Side-chain variants of a nanobody against a Solanaceae non-specific lipid-transfer protein

The site on this Solanaceae non-specific lipid-transfer protein posed a problem of mixed chemistry. Its largely helical surface placed valine, isoleucine, leucine and methionine beside asparagine, serine and threonine, so a binder had to cover nonpolar side chains while accommodating polar groups that would otherwise bond to water. The binder was a nanobody (VHH). All structures and binding effects described here were computed rather than measured.

Target sequence: MAISRKLVKPLSLLLLYMVLLAESPPRAEAAITCSTVVNSLIPCLSYVMNGGKVPPTCCQGIKSLYGAAKTAADRRSVCSCLKTAASSVSGINFKNAAALPGKCGVKNIPFKISPKADCSKVK

Starting nanobody sequence: QLQLQESGPGLVKPSETLSLTCTVSGGSVSSSNYFWGWIRQPPGKGLEWIGDIVIIKFTNYNPSLENRVTISVDTSKNQFSLKLSSVTAADTAVYYCARGRPENYRPDAFDVRGQGTLVTVSS

Structure prediction before any mutation:
């Protein structure tokens, strides 16, 4: 009988296997791209420009990005993408932009949407 | 009233670049209330979304075309453009420029369309 249910030195082999998995270079996960950030928030443009009702798709996009930005690096990337987008668009009412997360029930956003945001301080 | 008019050569040789321009009248191509895009219909087939441009800067392309397509805006002429490189006979189609609303954004979610222009790819 070849390999059996016997646990002959299996902790060493399992530990070695776990170490090899842990020491394997992490595969690059798909980073949050600026295209993804901007596309998720396109439905918000009407509110941030003109006020009024917040489209449900805008809130869906905000919640999706909030959940997808799992690391501080992700959150800094989102901040940088939004900073670039904010500087590219005229007519943004930044009071409306600042109010959006609260109107969508999203708390603890670590930065404000502004062309002057310091994304290096985003936790 | 908003009008979209396609212009460009109706005949393009294989391997060359198809170049079309959409002239916007009765509105502004730089308006943040809209996004702008291109669709096409090959003979005897359905409509195919090519891509769009949002807030004059952020492009989204059909993955099957993305390596060959560029969409851009010329705000000084109130126009946006399509370039499709390395064309073949398969790129023969009626090409339409179009406008969409950000609050309803999704690929091919356009609410105004031009009349279309036939582009034939032939030797």
């Amino acid at each position: 009988m070849a390999i059996s249910r016997k646990l002959v030195k299996p902790l060493s082999l399992l530990l070695l296997y776990m170490v090899l998995l842990a020491e394997s270079p992490p595969r690059a996960e798909a980073a949050i791209t600026c295209s993804t950030v901007v596309n998720s928030l396109i439905p918000c443009l009407s509110y941030v420009m003109n006020g009024g009702k917040v489209p449900p798709t805008c809130c869906q996009g905000i919640k999706s990005l909030y959940g997808a930005a799992k690391t501080a690096a992700d959150r800094r990337s989102v901040c940088s993408c939004l900073k670039t987008a904010a500087s590219s668009v005229s007519g943004i009412n930044f009071k409306n932009a600042a109010a959006l997360p609260g109107k969508c029930g999203v708390k603890n956003i670590p930065f404000k949407i502004s062309p002057k945001a310091d994304c290096s301080k985003v936790k | 009233q908003l009008q979209l008019q396609e212009s460009g050569p109706g005949l393009v040789k294989p391997s060359e670049t198809l170049s079309l321009t959409c002239t916007v009248s009765g509105g502004s191509v730089s308006s943040s209330n809209y996004f702008w895009g291109w669709i096409r219909q090959p003979p005897g087939k359905g409509l195919e979304w090519i891509g769009d441009i949002v807030i004059i800067k952020f492009t989204n392309y059909n993955p099957s075309l993305e390596n060959r397509v560029t969409i851009s805006v010329d705000t000084s002429k109130n126009q946006f453009s399509l370039k499709l490189s390395s064309v073949t006979a398969a790129d023969t189609a009626v090409y339409y420029c179009a406008r969409g609303r950000p609050e309803n954004y999704r690929p091919d979610a356009f609410d105004v369309r031009g009349q279309g222009t036939l582009v034939t790819v032939s030797s």

Residues were numbered sequentially along each chain, without an antibody numbering scheme. In the starting model, all three complementarity-determining regions (CDRs) of the binder met the target. In CDR1, Ser32 lay against target Met49 and Asn33 hydrogen-bonded to target Asn50. In CDR2, Val54 touched target Ile42, Ile55 covered target Leu45 and Val89, Phe58 rested on target Val38 and Ala85, and Asn60 hydrogen-bonded to target Asn39. In CDR3, Pro102 met target Ile42 and Leu45, Glu103 reached target Pro55 and Thr57, and Tyr105 also touched target Ile42. Each design was made from, and compared with, the parent sequence, meaning the best-ranked binder up to that point.

(1) When the binder was given E103D, it was predicted to bind the target less well. In the parent sequence, Glu103 of CDR3 lay against target Pro55 and formed a backbone hydrogen bond with target Thr57, whereas the aspartate variant could not be placed reliably on the target. Aspartate keeps the negative charge but is one methylene shorter, which suggested that charge alone was not enough and that reach mattered. The mutation was not kept.

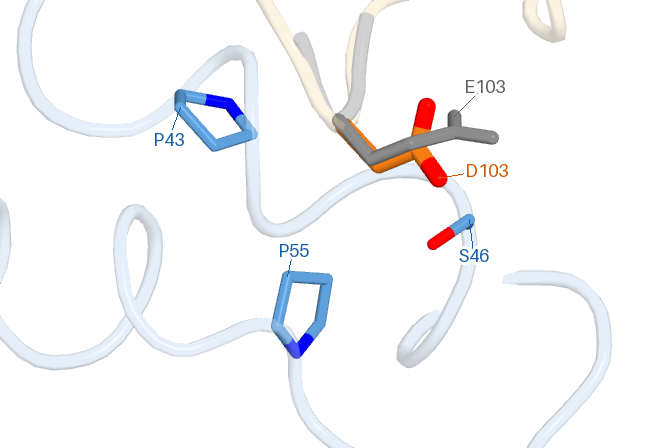
Close-up of E103D with target Pro43, Ser46 and Pro55, showing the old side chain in gray, the new one in orange and target residues in blue. The close-ups each come from a single predicted structure, whose polar contacts are dashed; the text goes by what most predictions agree on, which may be fewer bonds.

(2) Predicted binding to the target after S32T/V54F was reduced. Binder Ser32 in CDR1 had contacted target Met49, and binder Val54 in CDR2 had contacted target Ile42, but the variant gave no dependable binding geometry. Both mutations added bulk where the chains already touched, so crowding was a plausible cause, although this design could not separate their effects. Neither was carried forward.

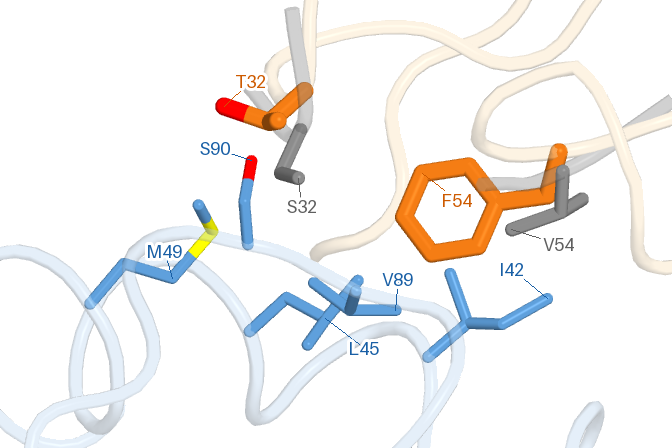
Close-up of S32T/V54F with target Ile42, Leu45, Met49, Val89 and Ser90.

(3) The modelled interaction made by the V54F variant lost strength against the parent sequence. With phenylalanine replacing the binder valine that had rested on target Ile42, the arrangement of the complex was again uncertain. This mutation was therefore unfavorable even without S32T, perhaps because a space suited to a small branched side chain could not take an aromatic ring. Valine was retained.

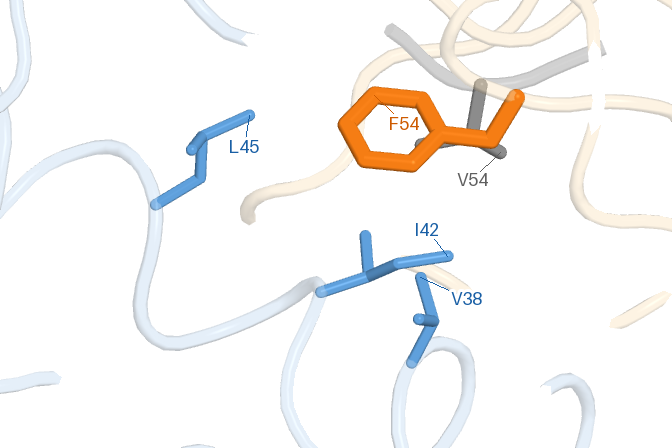
Close-up of V54F with target Val38, Ile42 and Leu45.

(4) The V54L/N60D variant's computed affinity for the target decreased. These CDR2 positions had supplied a nonpolar contact with target Ile42 and a hydrogen bond to target Asn39, respectively, and the new model was too uncertain to show what became of either. Leucine is longer than valine and branches farther out, while aspartate exchanges an amide's hydrogen-bond donor for a negative charge. Either could have caused the loss, and both were discarded.

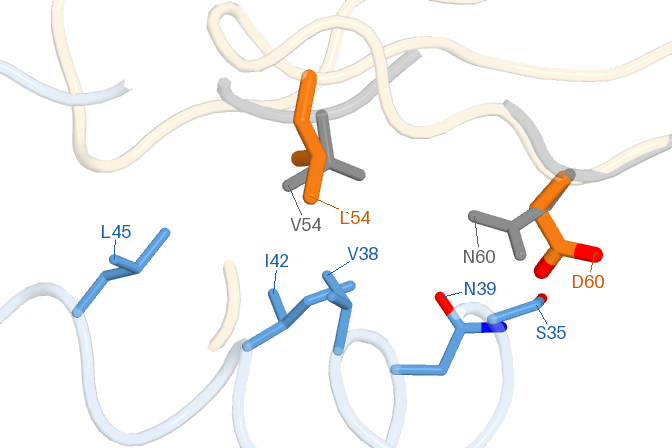
Close-up of V54L/N60D, with the variant laid onto the earlier design's pose, showing target Ser35, Val38, Asn39, Ile42 and Leu45.

(5) In the computational screen, S32A/Y105L was predicted to weaken binding. Binder Ser32 had touched target Met49 and binder Tyr105 had lain against target Ile42, but no trustworthy placement emerged for the variant. Both mutations removed a hydroxyl, and the second also replaced a flat ring with a branched chain. Nonpolar character alone thus seemed insufficient beside these nonpolar partners, though the responsible mutation was not identified. The parent sequence was unchanged.

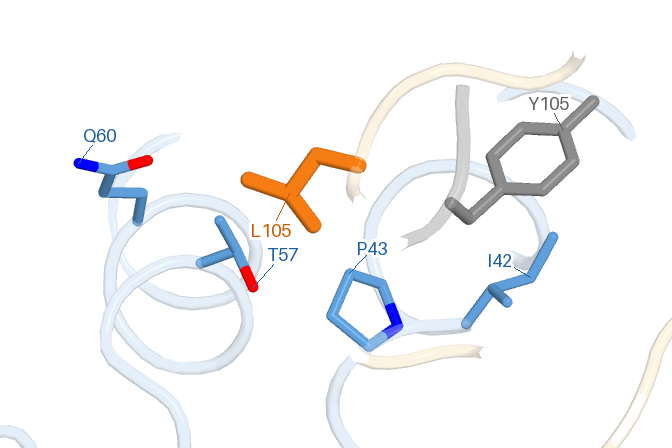
Close-up of Y105L, with the variant laid onto the earlier design's pose, showing target Ile42, Pro43, Thr57 and Gln60.

(6) Given Y105H/D108G, the binder was expected to bind the target better. In CDR3, His105 kept a ring against target Ile42, as tyrosine had, and neither Asp108 nor Gly108 made a persistent contact with the target. The contacts therefore did not explain the gain. Removing a charge or freeing the backbone at binder position 108 might have helped the loop settle, but neither mutation was tested alone. Both entered the parent sequence.

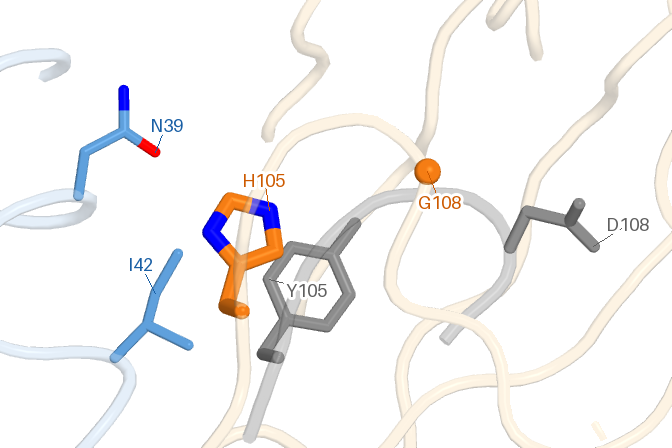
Close-up of Y105H/D108G with target Asn39 and Ile42.

(7) Binding to the target after F58W was predicted to improve. Phe58 in CDR2 had covered target Val38 and Ala85, and tryptophan kept both contacts while extending to target Val89. The larger indole ring probably shielded more of this nonpolar patch from water. As the only mutation in the design, F58W could be credited with the gain, and it was carried forward.

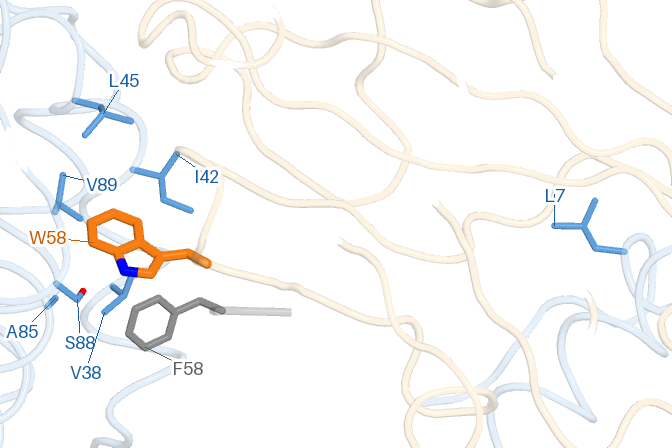
Close-up of F58W with target residues including Val38, Ile42, Ala85, Ser88 and Val89.

(8) The interaction computed for the N33I variant was weaker than that of the parent sequence. In the parent's model, Asn33 of CDR1 only grazed target Ser46 and Asn50, whereas isoleucine settled against target Met49. Contacts also shifted in CDR2: binder Ile55 gained target Ser88, binder Lys57 lost it, and binder Trp58 exchanged target Val89 for Cys34. The new nonpolar contact may have drawn the binder into a less favorable position, and the isoleucine side chain could not hydrogen-bond to the polar residues nearby. The mutation was dropped.

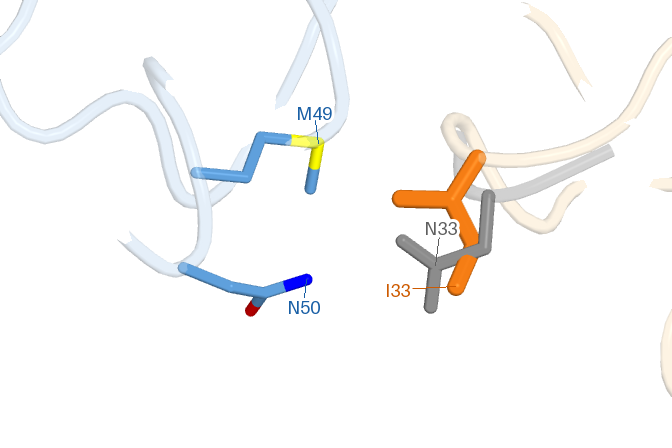
Close-up of N33I, with the old binder laid onto the new pose, showing target Met49 and Asn50.

(9) The P102A variant's predicted affinity for the target was roughly maintained. Pro102 in CDR3 had rested on target Ile42 and Leu45, while alanine made only glancing contact with target Ile42 and Pro43. Binder Ile55 also lost its contact with target Leu45. The thinner packing did not account for the unchanged outcome, which suggested that proline's ring and backbone constraint were dispensable here. With no advantage to alanine, the parent sequence stayed as it was.

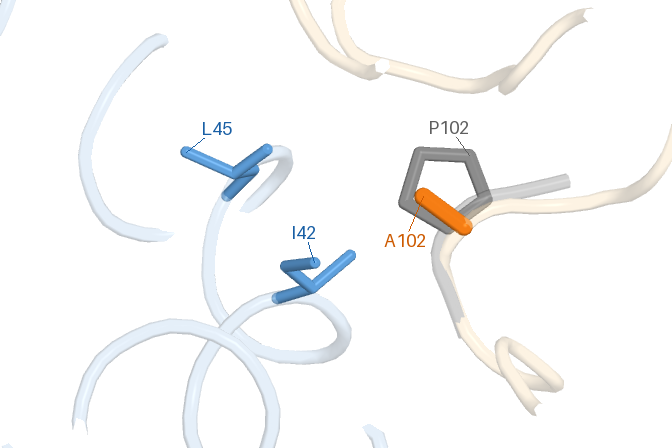
Close-up of P102A with target Ile42 and Leu45.

(10) In the screen, N60Q/E103N was predicted to weaken binding greatly. Binder Asn60 had hydrogen-bonded to target Asn39, and binder Glu103 had engaged target Pro55 and Thr57, but the variant found no well-defined position on the target. Glutamine lengthened the amide side chain at position 60, while asparagine shortened and neutralized the side chain at 103. Either might have spoiled a contact that depended on length, and their shares of the loss were unresolved. Neither was retained.

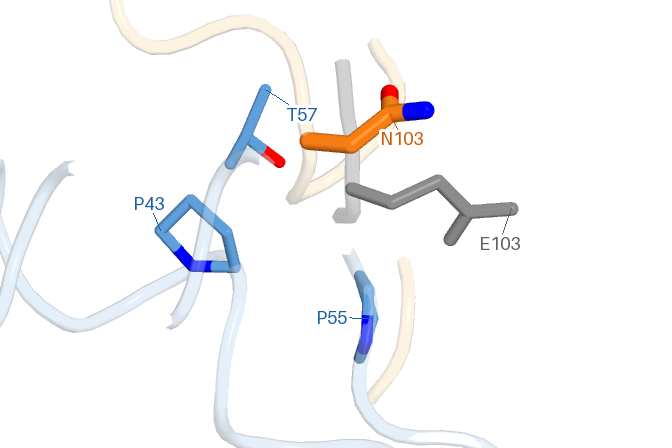
Close-up of E103N with target Pro43, Pro55 and Thr57.

(11) When the binder was given N33H/E103D, it was expected to bind the target far worse. Binder Asn33 had lightly brushed target Ser46 and Asn50, and binder Glu103 had lain on target Pro55 with a backbone hydrogen bond to target Thr57. No reliable contacts could be read from the variant. E103D had been unfavorable alone in design 1 and probably contributed again, leaving the effect of histidine unknown. The pair was set aside.

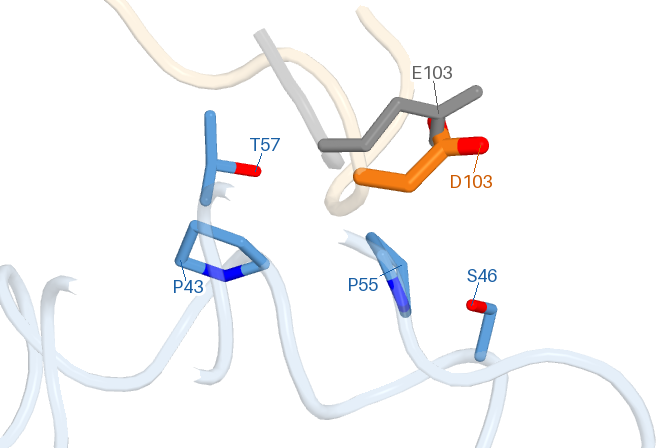
Close-up of E103D with target Pro43, Ser46, Pro55 and Thr57.

(12) Modelled binding to the target after P102F was improved. Binder Phe102 contacted target Ile42 and Leu45, the same partners that proline had. A phenyl ring offers these aliphatic side chains a broader surface, so fuller coverage was a reasonable inference. Together with the neutral alanine result, this suggested a position where proline had contributed little and a larger nonpolar group had room to add more. P102F joined the parent sequence.

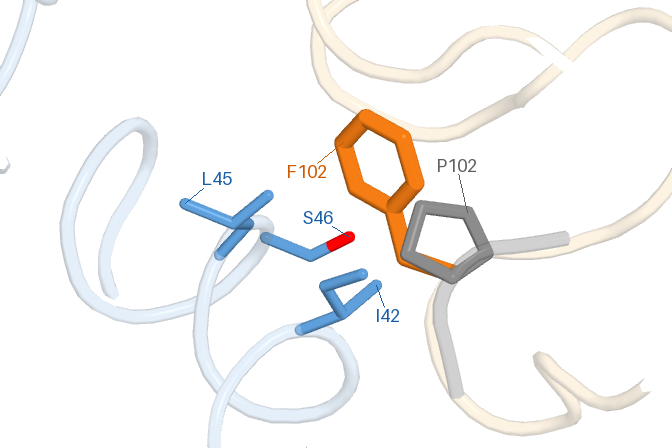
Close-up of P102F with target Ile42, Leu45 and Ser46.

(13) The predicted interaction made by the V54D variant lost much of its strength relative to the parent sequence. Binder Val54 had sat against target Ile42, and with aspartate there the complex could not be modelled with confidence. Aspartate is close to valine in size, so the likely difficulty was the cost of stripping water from a carboxylate beside a hydrocarbon side chain. Valine was again retained.

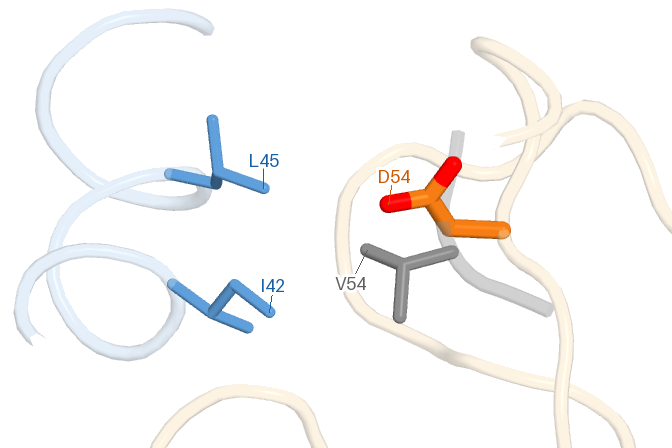
Close-up of V54D, with the variant laid onto the earlier design's pose, showing target Ile42 and Leu45.

(14) The N33Y/N60R variant's computed affinity for the target decreased sharply. In the model of the current parent sequence, binder Asn33 hydrogen-bonded to target Ser46 and Asn50, and binder Asn60 to target Asn39. Tyr33 lay against the same two residues without bonding to them, and Arg60 left target Asn39 for a contact with target Ile42. Replacing compact hydrogen-bonding groups with bulkier ones probably explained the loss, although it could not be apportioned between them. Both mutations were discarded.

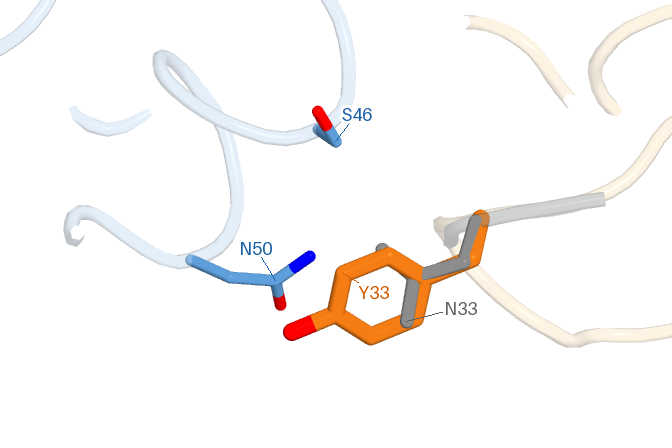
Close-up of N33Y with target Ser46 and Asn50.

(15) In the computational screen, N33H/H105Y was predicted to strengthen binding greatly. Binder His33 kept a hydrogen bond to target Ser46 but not the one that asparagine had made to target Asn50. Binder Tyr105, a return to the starting residue, touched target Asn39 as well as Ile42, where histidine had touched only Ile42. Binder Trp58 also gained contacts with target Cys34 and Ser35. The pair may have seated the binder more closely along the helix, but neither mutation could be credited alone. Their success also made E103D the likelier cause of the loss in design 11. Both were kept.

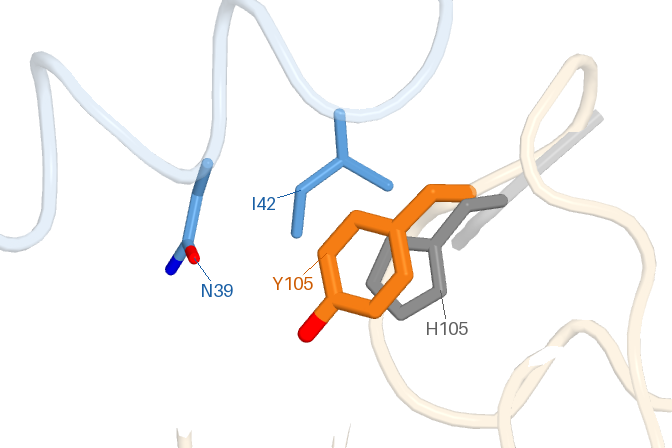
Close-up of H105Y with target Asn39 and Ile42.

Design 15 was the best overall and was predicted to bind far better than the starting nanobody, with a confidently modelled interface. It differed from the start by N33H/F58W/P102F/D108G.

Final nanobody sequence: QLQLQESGPGLVKPSETLSLTCTVSGGSVSSSHYFWGWIRQPPGKGLEWIGDIVIIKWTNYNPSLENRVTISVDTSKNQFSLKLSSVTAADTAVYYCARGRFENYRPGAFDVRGQGTLVTVSS

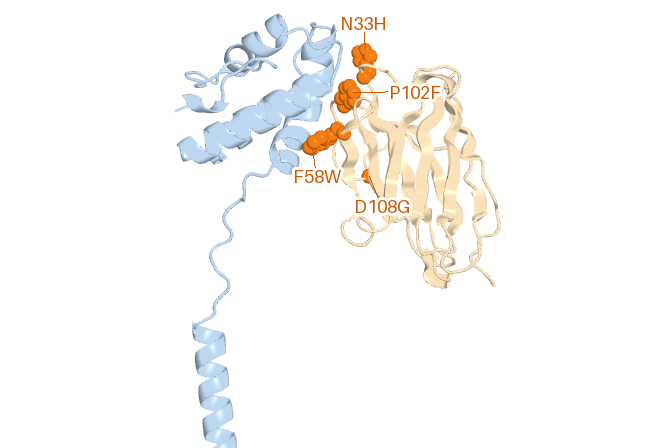
The whole final complex, with the target in pale blue, the binder in pale orange and the side chains that differ from the start as orange spheres.

Taken together, the predictions favored a binder that covered the target's nonpolar patch at Val38, Ile42, Leu45 and Val89 with side chains sized to each position. Large aromatics were preferred at binder positions 58 and 102, where tryptophan and phenylalanine each helped as single mutations, while position 54 favored the small, nonpolar valine. Binder Ile55, which was never varied, covered target Leu45, Met49 and Val89 in the final model. Every parent sequence had a ring at position 105, with tyrosine in the best. Binder Gly108 was carried along without its own contribution being established.

Around this patch, the predictions favored polar side chains of suitable reach. In the final model, binder Ser32 hydrogen-bonded to target Asn50, binder His33 to target Ser46, and binder Asn60 and Trp58 to target Asn39, while binder Glu103 kept its contact with target Pro55 and its backbone hydrogen bond with target Thr57. Single mutations argued against a bulky ring or a negative charge at binder position 54, a shorter acid at 103 and isoleucine at 33. Replacing binder Ser32 or Asn60, or placing tyrosine at 33 or leucine at 105, was disfavored only in paired mutations, so the case for avoiding those changes was less certain.